User: What is the target, and where does the binder sit on it? These are the sequences.

Target: MSAHPGLTAWHAYMADGGDPQRLRSLLADDAVFHSPVVHTPQEGGDKVFAYLHAASHVLGGEHFRYLREIVDGDQACLEFQTELDGIQINGVDIIRWNDAGKIEDFKVMVRPLKAINKVWEKMAAMLAAQAG

Starting binder: SDDGLTPPEIFLKVSIETRREAIAYARKVVENIDKFPSEDAKQAGIQFAQIRMMMALFFYRIYEKEANQ

Advisor: The target is a bacterial SnoaL-like domain-containing protein. Its site is mostly helical, with an adjoining loop, and the 69-residue minibinder lays two helices across it. Helix 1 faces the region around target Asp46 and Phe49, while helix 2 reaches the target helix bearing Trp120, Met123 and Leu127. Nothing here is measured: all structures and effects on binding are a model's predictions.

User: Taking the best design so far as the parent each time, what does S1G do?

Advisor: Binder Ser1, in the N-terminal loop, only grazes target Asp29. Predicted binding is about the same with glycine, so the parent stays. Gly1 grazes the same residue, which suggests that the serine side chain adds little.

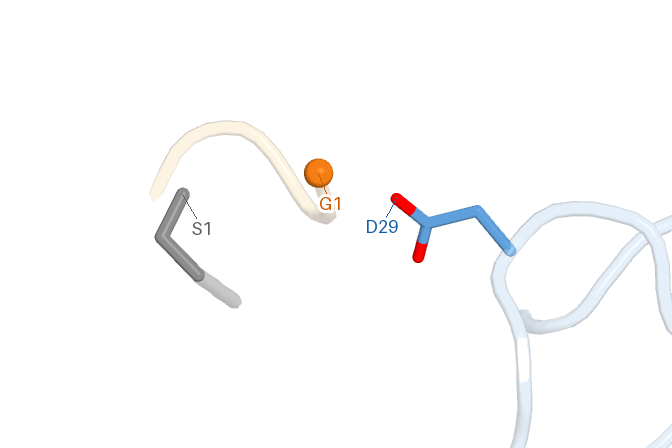
S1G beside target Asp29, with the old binder laid onto the new pose, the old side chain gray, the new residue orange and the target blue. Dashes in these pictures mark polar contacts in a single prediction; the discussion ignores those that don't recur across predictions.

User: What about I10F?

Advisor: Ile10, on binder helix 1, rests against target Arg24, Asp46 and Phe49. Phenylalanine makes predicted binding far weaker. This variant cannot be placed reliably on the target, so its contacts are unknown, but the ring may be too large for the space isoleucine fills.

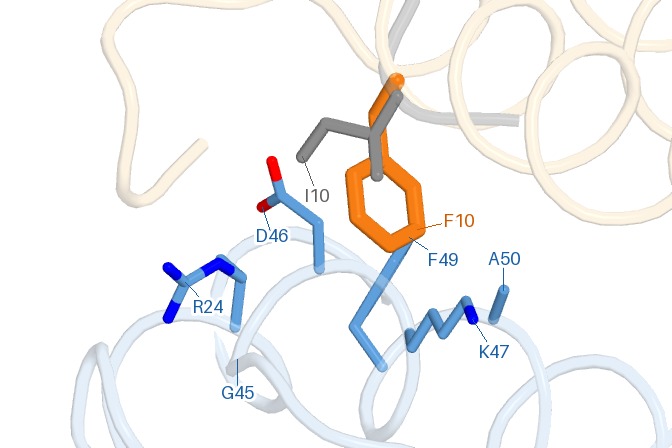
I10F laid onto the earlier design's pose, near target Arg24, Asp46 and Phe49.

User: How does M54L fare?

Advisor: Met54, on binder helix 2, lies against target Trp120, Met123, Ala124 and Leu127. The substitution leaves predicted binding essentially unchanged and is not kept. Leu54 touches only Trp120 and Met123 of that group, so a similarly sized hydrophobic side chain seems adequate even with less reach.

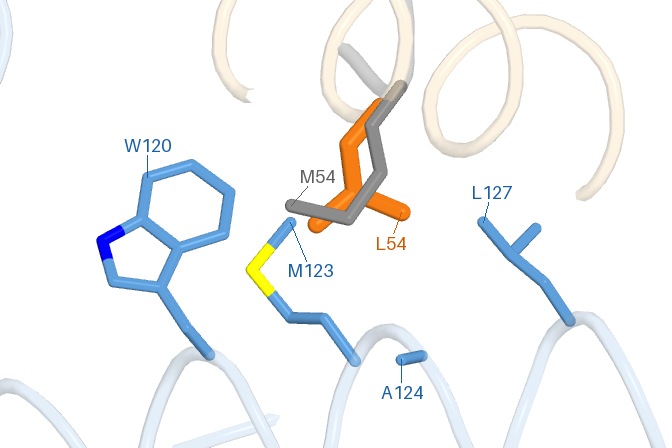
M54L with target Trp120, Met123, Ala124 and Leu127.

User: And F48E?

Advisor: Phe48, on binder helix 2, just brushes Val37 in the target loop. With glutamate, predicted binding is stronger, and this variant becomes the parent. Glu48 sits against target Val38 and His39 and hydrogen bonds to the backbone of His39 and Thr40, as well as to the Thr40 side chain. Binder Ile51 also gains target Val38, while binder Met55 loses target Trp120. The likely reason for the gain is that a carboxylate can accept hydrogen bonds from the loop's amide and hydroxyl groups, a role a phenyl ring suits poorly.

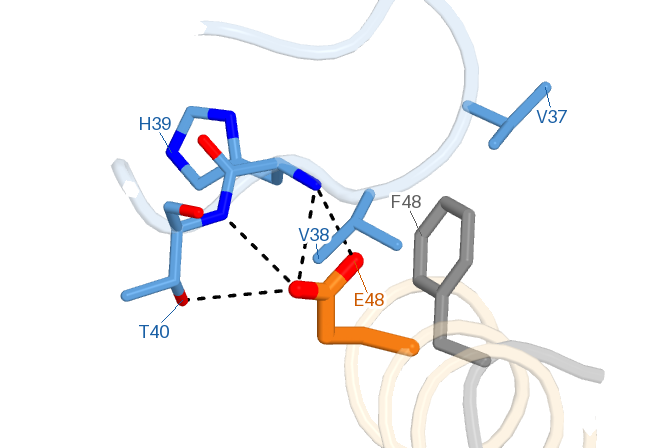
F48E beside target Val37, Val38, His39 and Thr40.

User: What happens with F59A?

Advisor: Phe59, on binder helix 2, covers target Ala50, Tyr51 and Ala54. Predicted binding is much weaker than the parent's. No dependable bound arrangement emerges, though removing the ring plausibly leaves a hydrophobic gap in the interface.

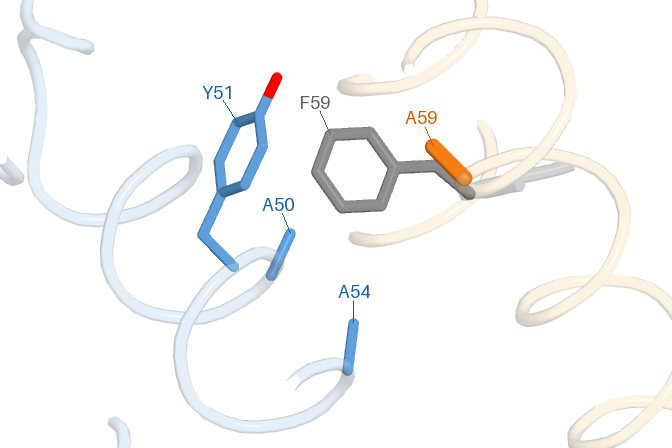
F59A with target Ala50, Tyr51 and Ala54.

User: What does S1V do?

Advisor: In this parent, binder Ser1 lightly touches target Arg24 and Asp29. Valine weakens predicted binding. Val1 holds no lasting contact with the target, but losing such faint contacts hardly explains the result.

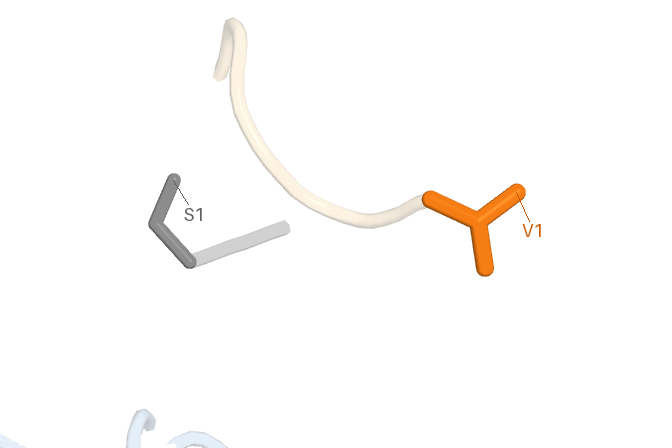
S1V with the old binder laid onto the new pose and no target residue close enough to draw.

User: How about E48W?

Advisor: Binder Glu48 lies against target Val38 and His39 and hydrogen bonds to His39 and Thr40. The tryptophan variant has far weaker predicted binding. Trp48 touches target His39 without any of those hydrogen bonds, and binder Ile51 loses contact with target Val37. Bulk apparently cannot replace a polar match to this loop.

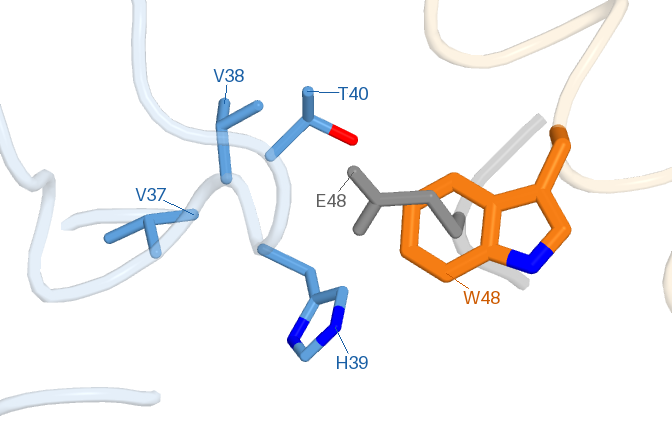
E48W beside target Val37, Val38, His39 and Thr40.

User: What is the effect of I62T?

Advisor: Ile62, on binder helix 2, meets target Ala54 and His57. Predicted binding stays about level, and the parent is retained. Thr62 merely skims target His53. Binder Met54 gains target Met123, while binder Glu48, Phe58 and Phe59 lose target Val38, Val58 and Ala54, respectively. The contacts do not explain why these losses cost so little.

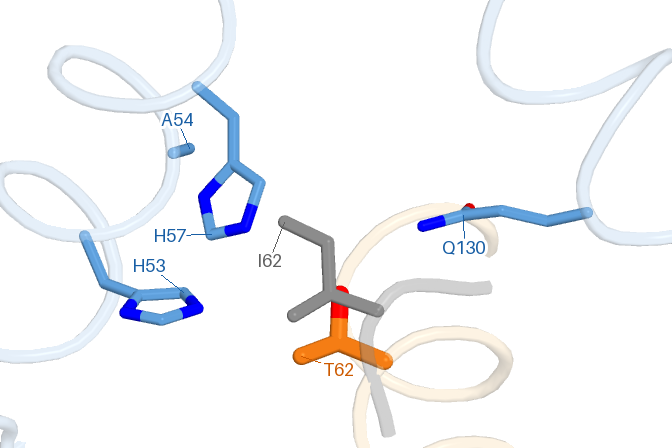
I62T with target His53, Ala54, His57 and Gln130.

User: And F58V?

Advisor: Phe58, on binder helix 2, spans target Ala54, Val58, Met123, Met126 and Leu127. Valine strengthens predicted binding, so F58V joins F48E in the parent. The smaller side chain keeps target Met123, Met126 and Leu127, while binder Arg52 gains target Val38 and binder Ile62 gains target Met126. Removing the ring may let the rest of helix 2 settle more comfortably against the target.

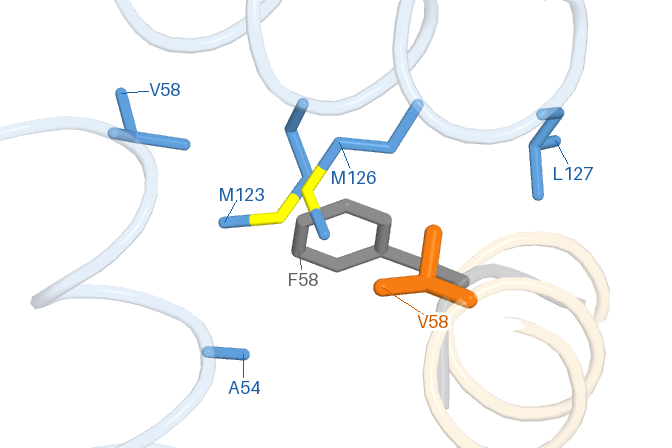
F58V among target Ala54, Val58, Met123, Met126 and Leu127.

User: What does M54L do in this parent?

Advisor: Binder Met54 now touches target Trp120, Ala124 and Leu127. Again there is no appreciable change in predicted binding, and methionine stays. Leu54 reaches the same residues, consistent with the two side chains being nearly interchangeable here.

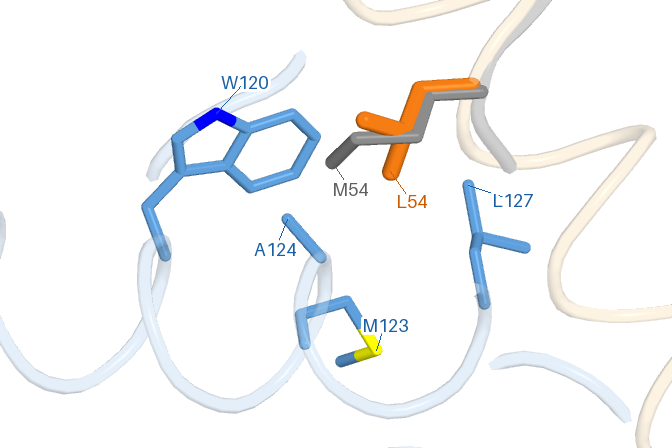
M54L near target Trp120, Met123, Ala124 and Leu127.

User: How does I51A fare?

Advisor: Ile51, on binder helix 2, leans on target Trp120. Predicted binding is stronger with alanine, which is carried forward. Ala51 sits against target Val37 and Val38 instead. Binder Lys13 gains packing against target Asp46, binder Met54 reaches target Met123, and binder Arg61 hydrogen bonds to the backbone of target Met126. Binder Pro7 and Val58 lose target Phe49 and Leu127, respectively. A small residue that favors helices probably lets helix 2 fit closer to the loop.

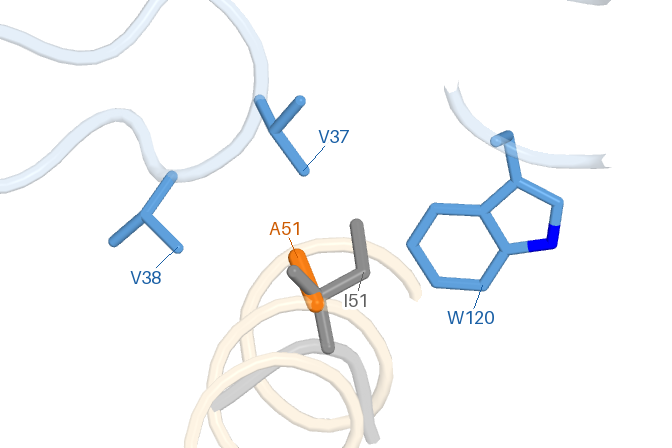
I51A with target Val37, Val38 and Trp120.

User: What about F59L?

Advisor: Binder Phe59 still lies over target Ala50, Tyr51 and Ala54. Leucine gives weaker predicted binding. Of those residues, Leu59 reaches only Ala50, and binder Met55 loses target Met123, although binder Val58 gains target Met126 and Leu127. Leucine is hydrophobic, but seems to lack the breadth to cover this patch.

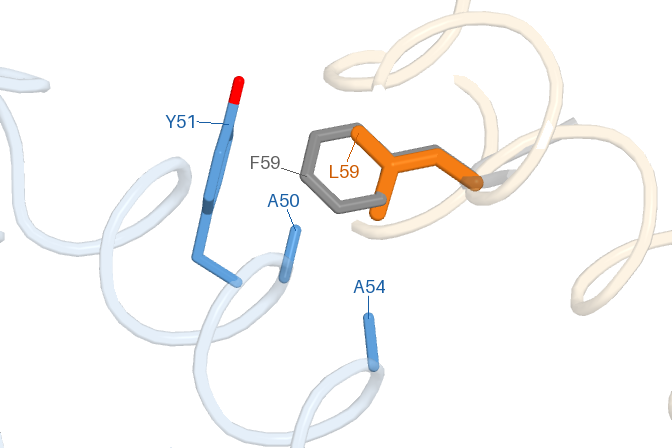
F59L beside target Ala50, Tyr51 and Ala54.

User: What happens with M54F?

Advisor: Here binder Met54 contacts target Trp120, Met123, Ala124 and Leu127. Predicted binding comes out weaker. Phe54 keeps all of those partners, but binder Ala51 loses target Val37 and Val38. Binder Val58 trades target Met123 for Leu127, and binder Pro7 regains target Phe49. Unlike methionine or leucine, the rigid ring may prop helix 2 away from the loop.

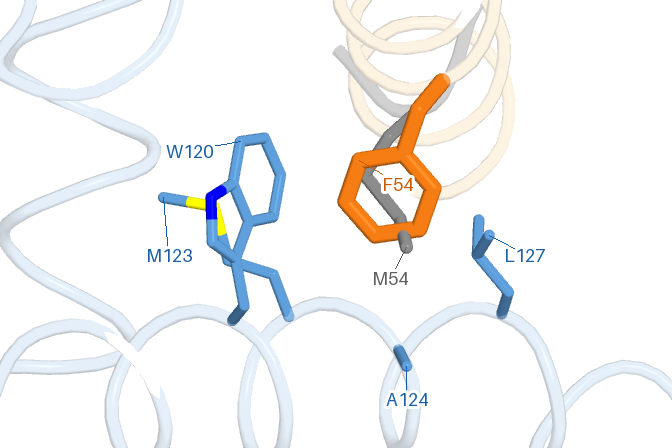
M54F against target Trp120, Met123, Ala124 and Leu127.

User: And A51P?

Advisor: Binder Ala51 nestles against target Val37 and Val38. Proline greatly weakens predicted binding. Pro51 touches target Trp120 instead, and binder Glu48 loses target Val38 and its hydrogen bonds to target Thr40. Binder Met55 and Val58 gain contacts along the target's Trp120 helix, without making up the loss. Proline lacks the backbone amide hydrogen that a helix uses, so it probably distorts helix 2 and displaces Glu48.

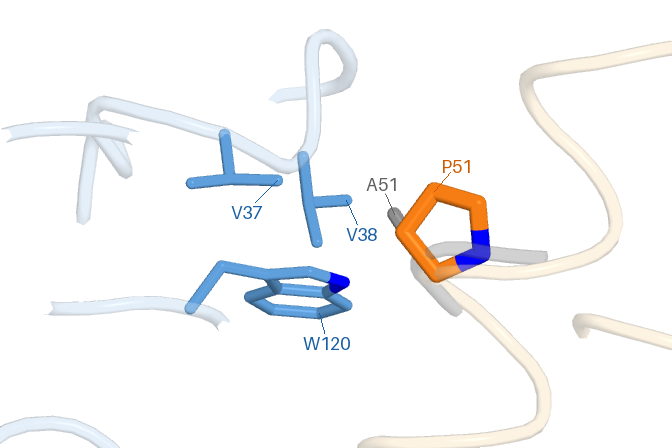
A51P near target Val37, Val38 and Trp120.

User: What does E48S do?

Advisor: Binder Glu48 engages target Val38, His39 and Thr40 through packing and hydrogen bonds. With serine, predicted binding is far weaker. Ser48 makes no persistent target contact, binder Ala51 shifts from target Val37 and Val38 to Trp120, and binder Arg52 loses its packing against target Thr40. Polarity alone seems insufficient, since serine has neither glutamate's reach nor its charge.

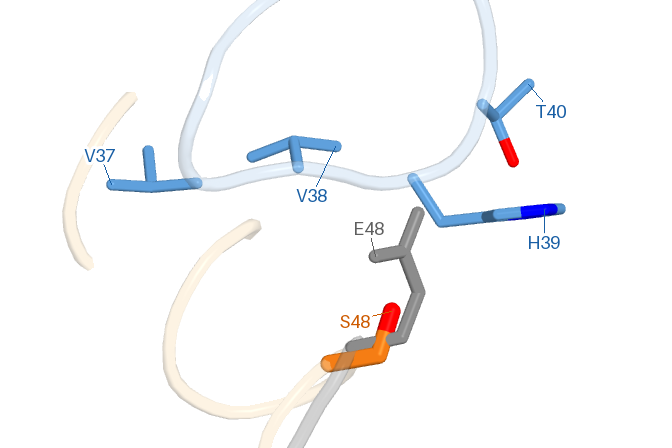
E48S beside target Val37, Val38, His39 and Thr40.

User: How about F11M?

Advisor: Phe11, on binder helix 1, rests on target Phe49, Ala50 and His53. Methionine gives stronger predicted binding and enters the parent. Met11 touches the same residues, while binder Pro7 regains target Phe49 and binder Lys13 loses its packing against target Asp46. A flexible side chain may fit this surface more easily, though the contacts alone do not settle the reason.

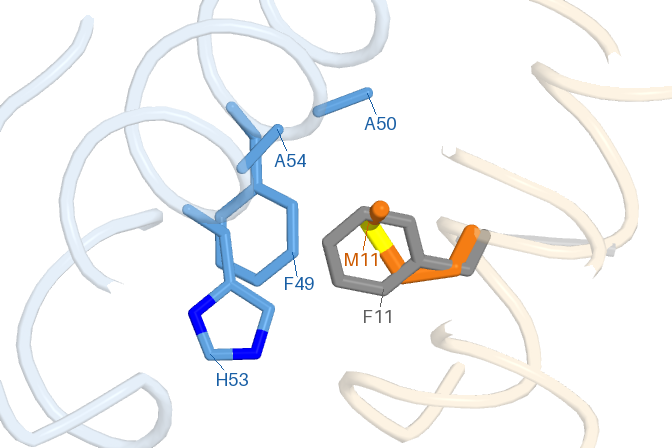
F11M with target Phe49, Ala50, His53 and Ala54.

User: What is the effect of S1N?

Advisor: Binder Ser1 now forms a backbone hydrogen bond with target Asp29. Predicted binding is much the same with asparagine, so serine remains. Asn1 lies against target Arg24 instead, perhaps exchanging one peripheral contact for another of similar worth.

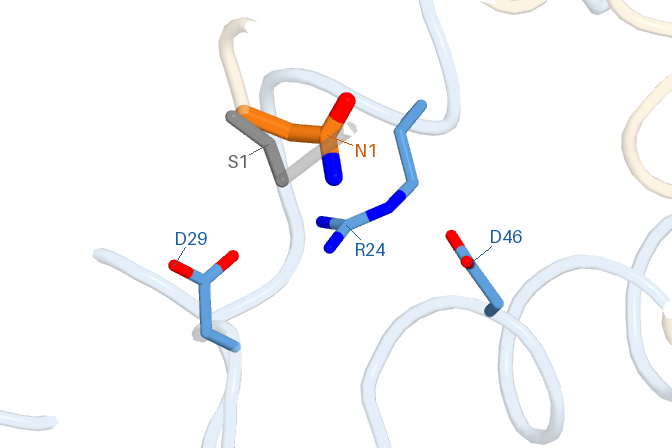
S1N near target Arg24, Asp29 and Asp46.

User: How does F59Y fare?

Advisor: The ring of binder Phe59 sits on target Ala50, Tyr51 and Ala54. Adding a hydroxyl makes predicted binding weaker. Tyr59 keeps those partners, while binder Arg52 loses target Val38. One possible reason is the cost of burying a polar group in a largely nonpolar patch.

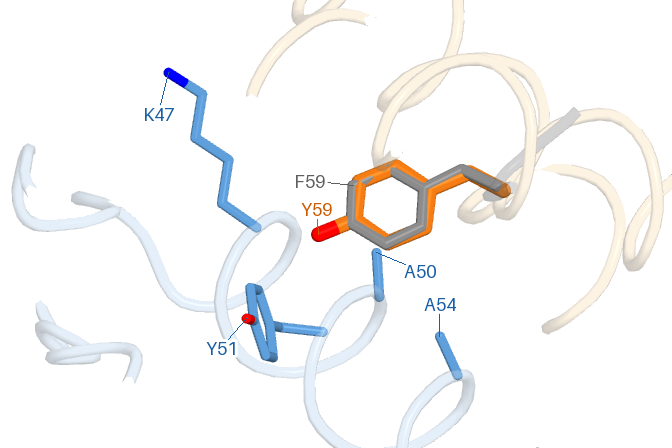
F59Y with target Lys47, Ala50, Tyr51 and Ala54.

User: And I62A?

Advisor: In this parent, binder Ile62 touches target Ala54, His57 and Met126. Predicted binding is weaker for the alanine variant. Ala62 has no stable contact with the target, though binder Lys13 regains packing against target Asp46. Alanine is probably too short. Threonine may be tolerated because it retains a branched side chain, but it belongs to a different parent, in which Ile62 does not reach target Met126.

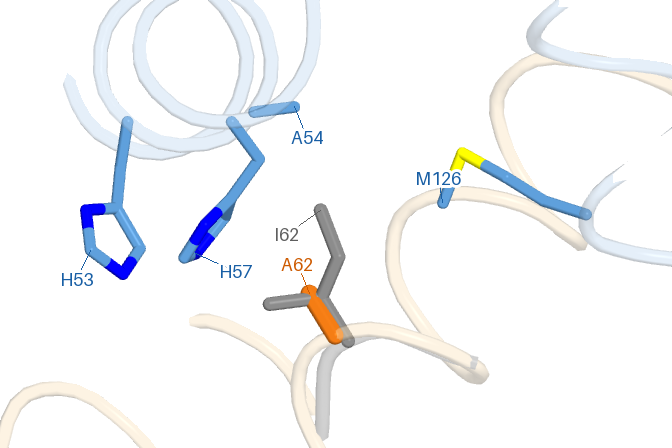
I62A with target His53, Ala54, His57 and Met126.

User: Which design is best overall?

Advisor: It is F11M/F48E/I51A/F58V, whose predicted binding is far stronger than the starting binder's and whose interface is modelled with confidence.

Final binder: SDDGLTPPEIMLKVSIETRREAIAYARKVVENIDKFPSEDAKQAGIQEAQARMMMALVFYRIYEKEANQ

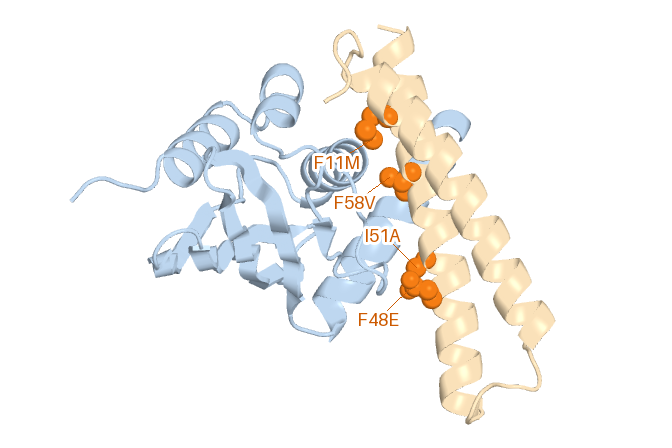
The whole final complex, with the target pale blue, the binder pale orange and the F11M/F48E/I51A/F58V side chains as orange spheres.

User: What does this target want from a binder?

Advisor: The predictions favor a polar anchor beside a closely fitted hydrophobic surface. The anchor is glutamate at binder position 48, hydrogen bonded to target His39 and Thr40, where phenylalanine, tryptophan and serine all do less well. At binder position 59, phenylalanine suits target Ala50, Tyr51 and Ala54 better than alanine, leucine or tyrosine.

Around these, the predictions favor modest bulk in the binder: alanine at 51 against the target loop, valine at 58 against target Met123, methionine at 11 against target Phe49, Ala50 and His53, and methionine or leucine at 54 beside target Trp120. Isoleucine suits binder positions 10 and 62. Binder Lys13 and Glu21 form modelled salt bridges with target Asp46 and Lys47, though no variant tests their value.

For stronger predicted binding, avoid phenylalanine at binder positions 10, 11, 54 and 58, proline at 51, alanine at 62 and valine at the otherwise tolerant N-terminus. A side chain that touches more of the target is not necessarily favored, because what seems to matter is whether it also leaves its neighbors well seated.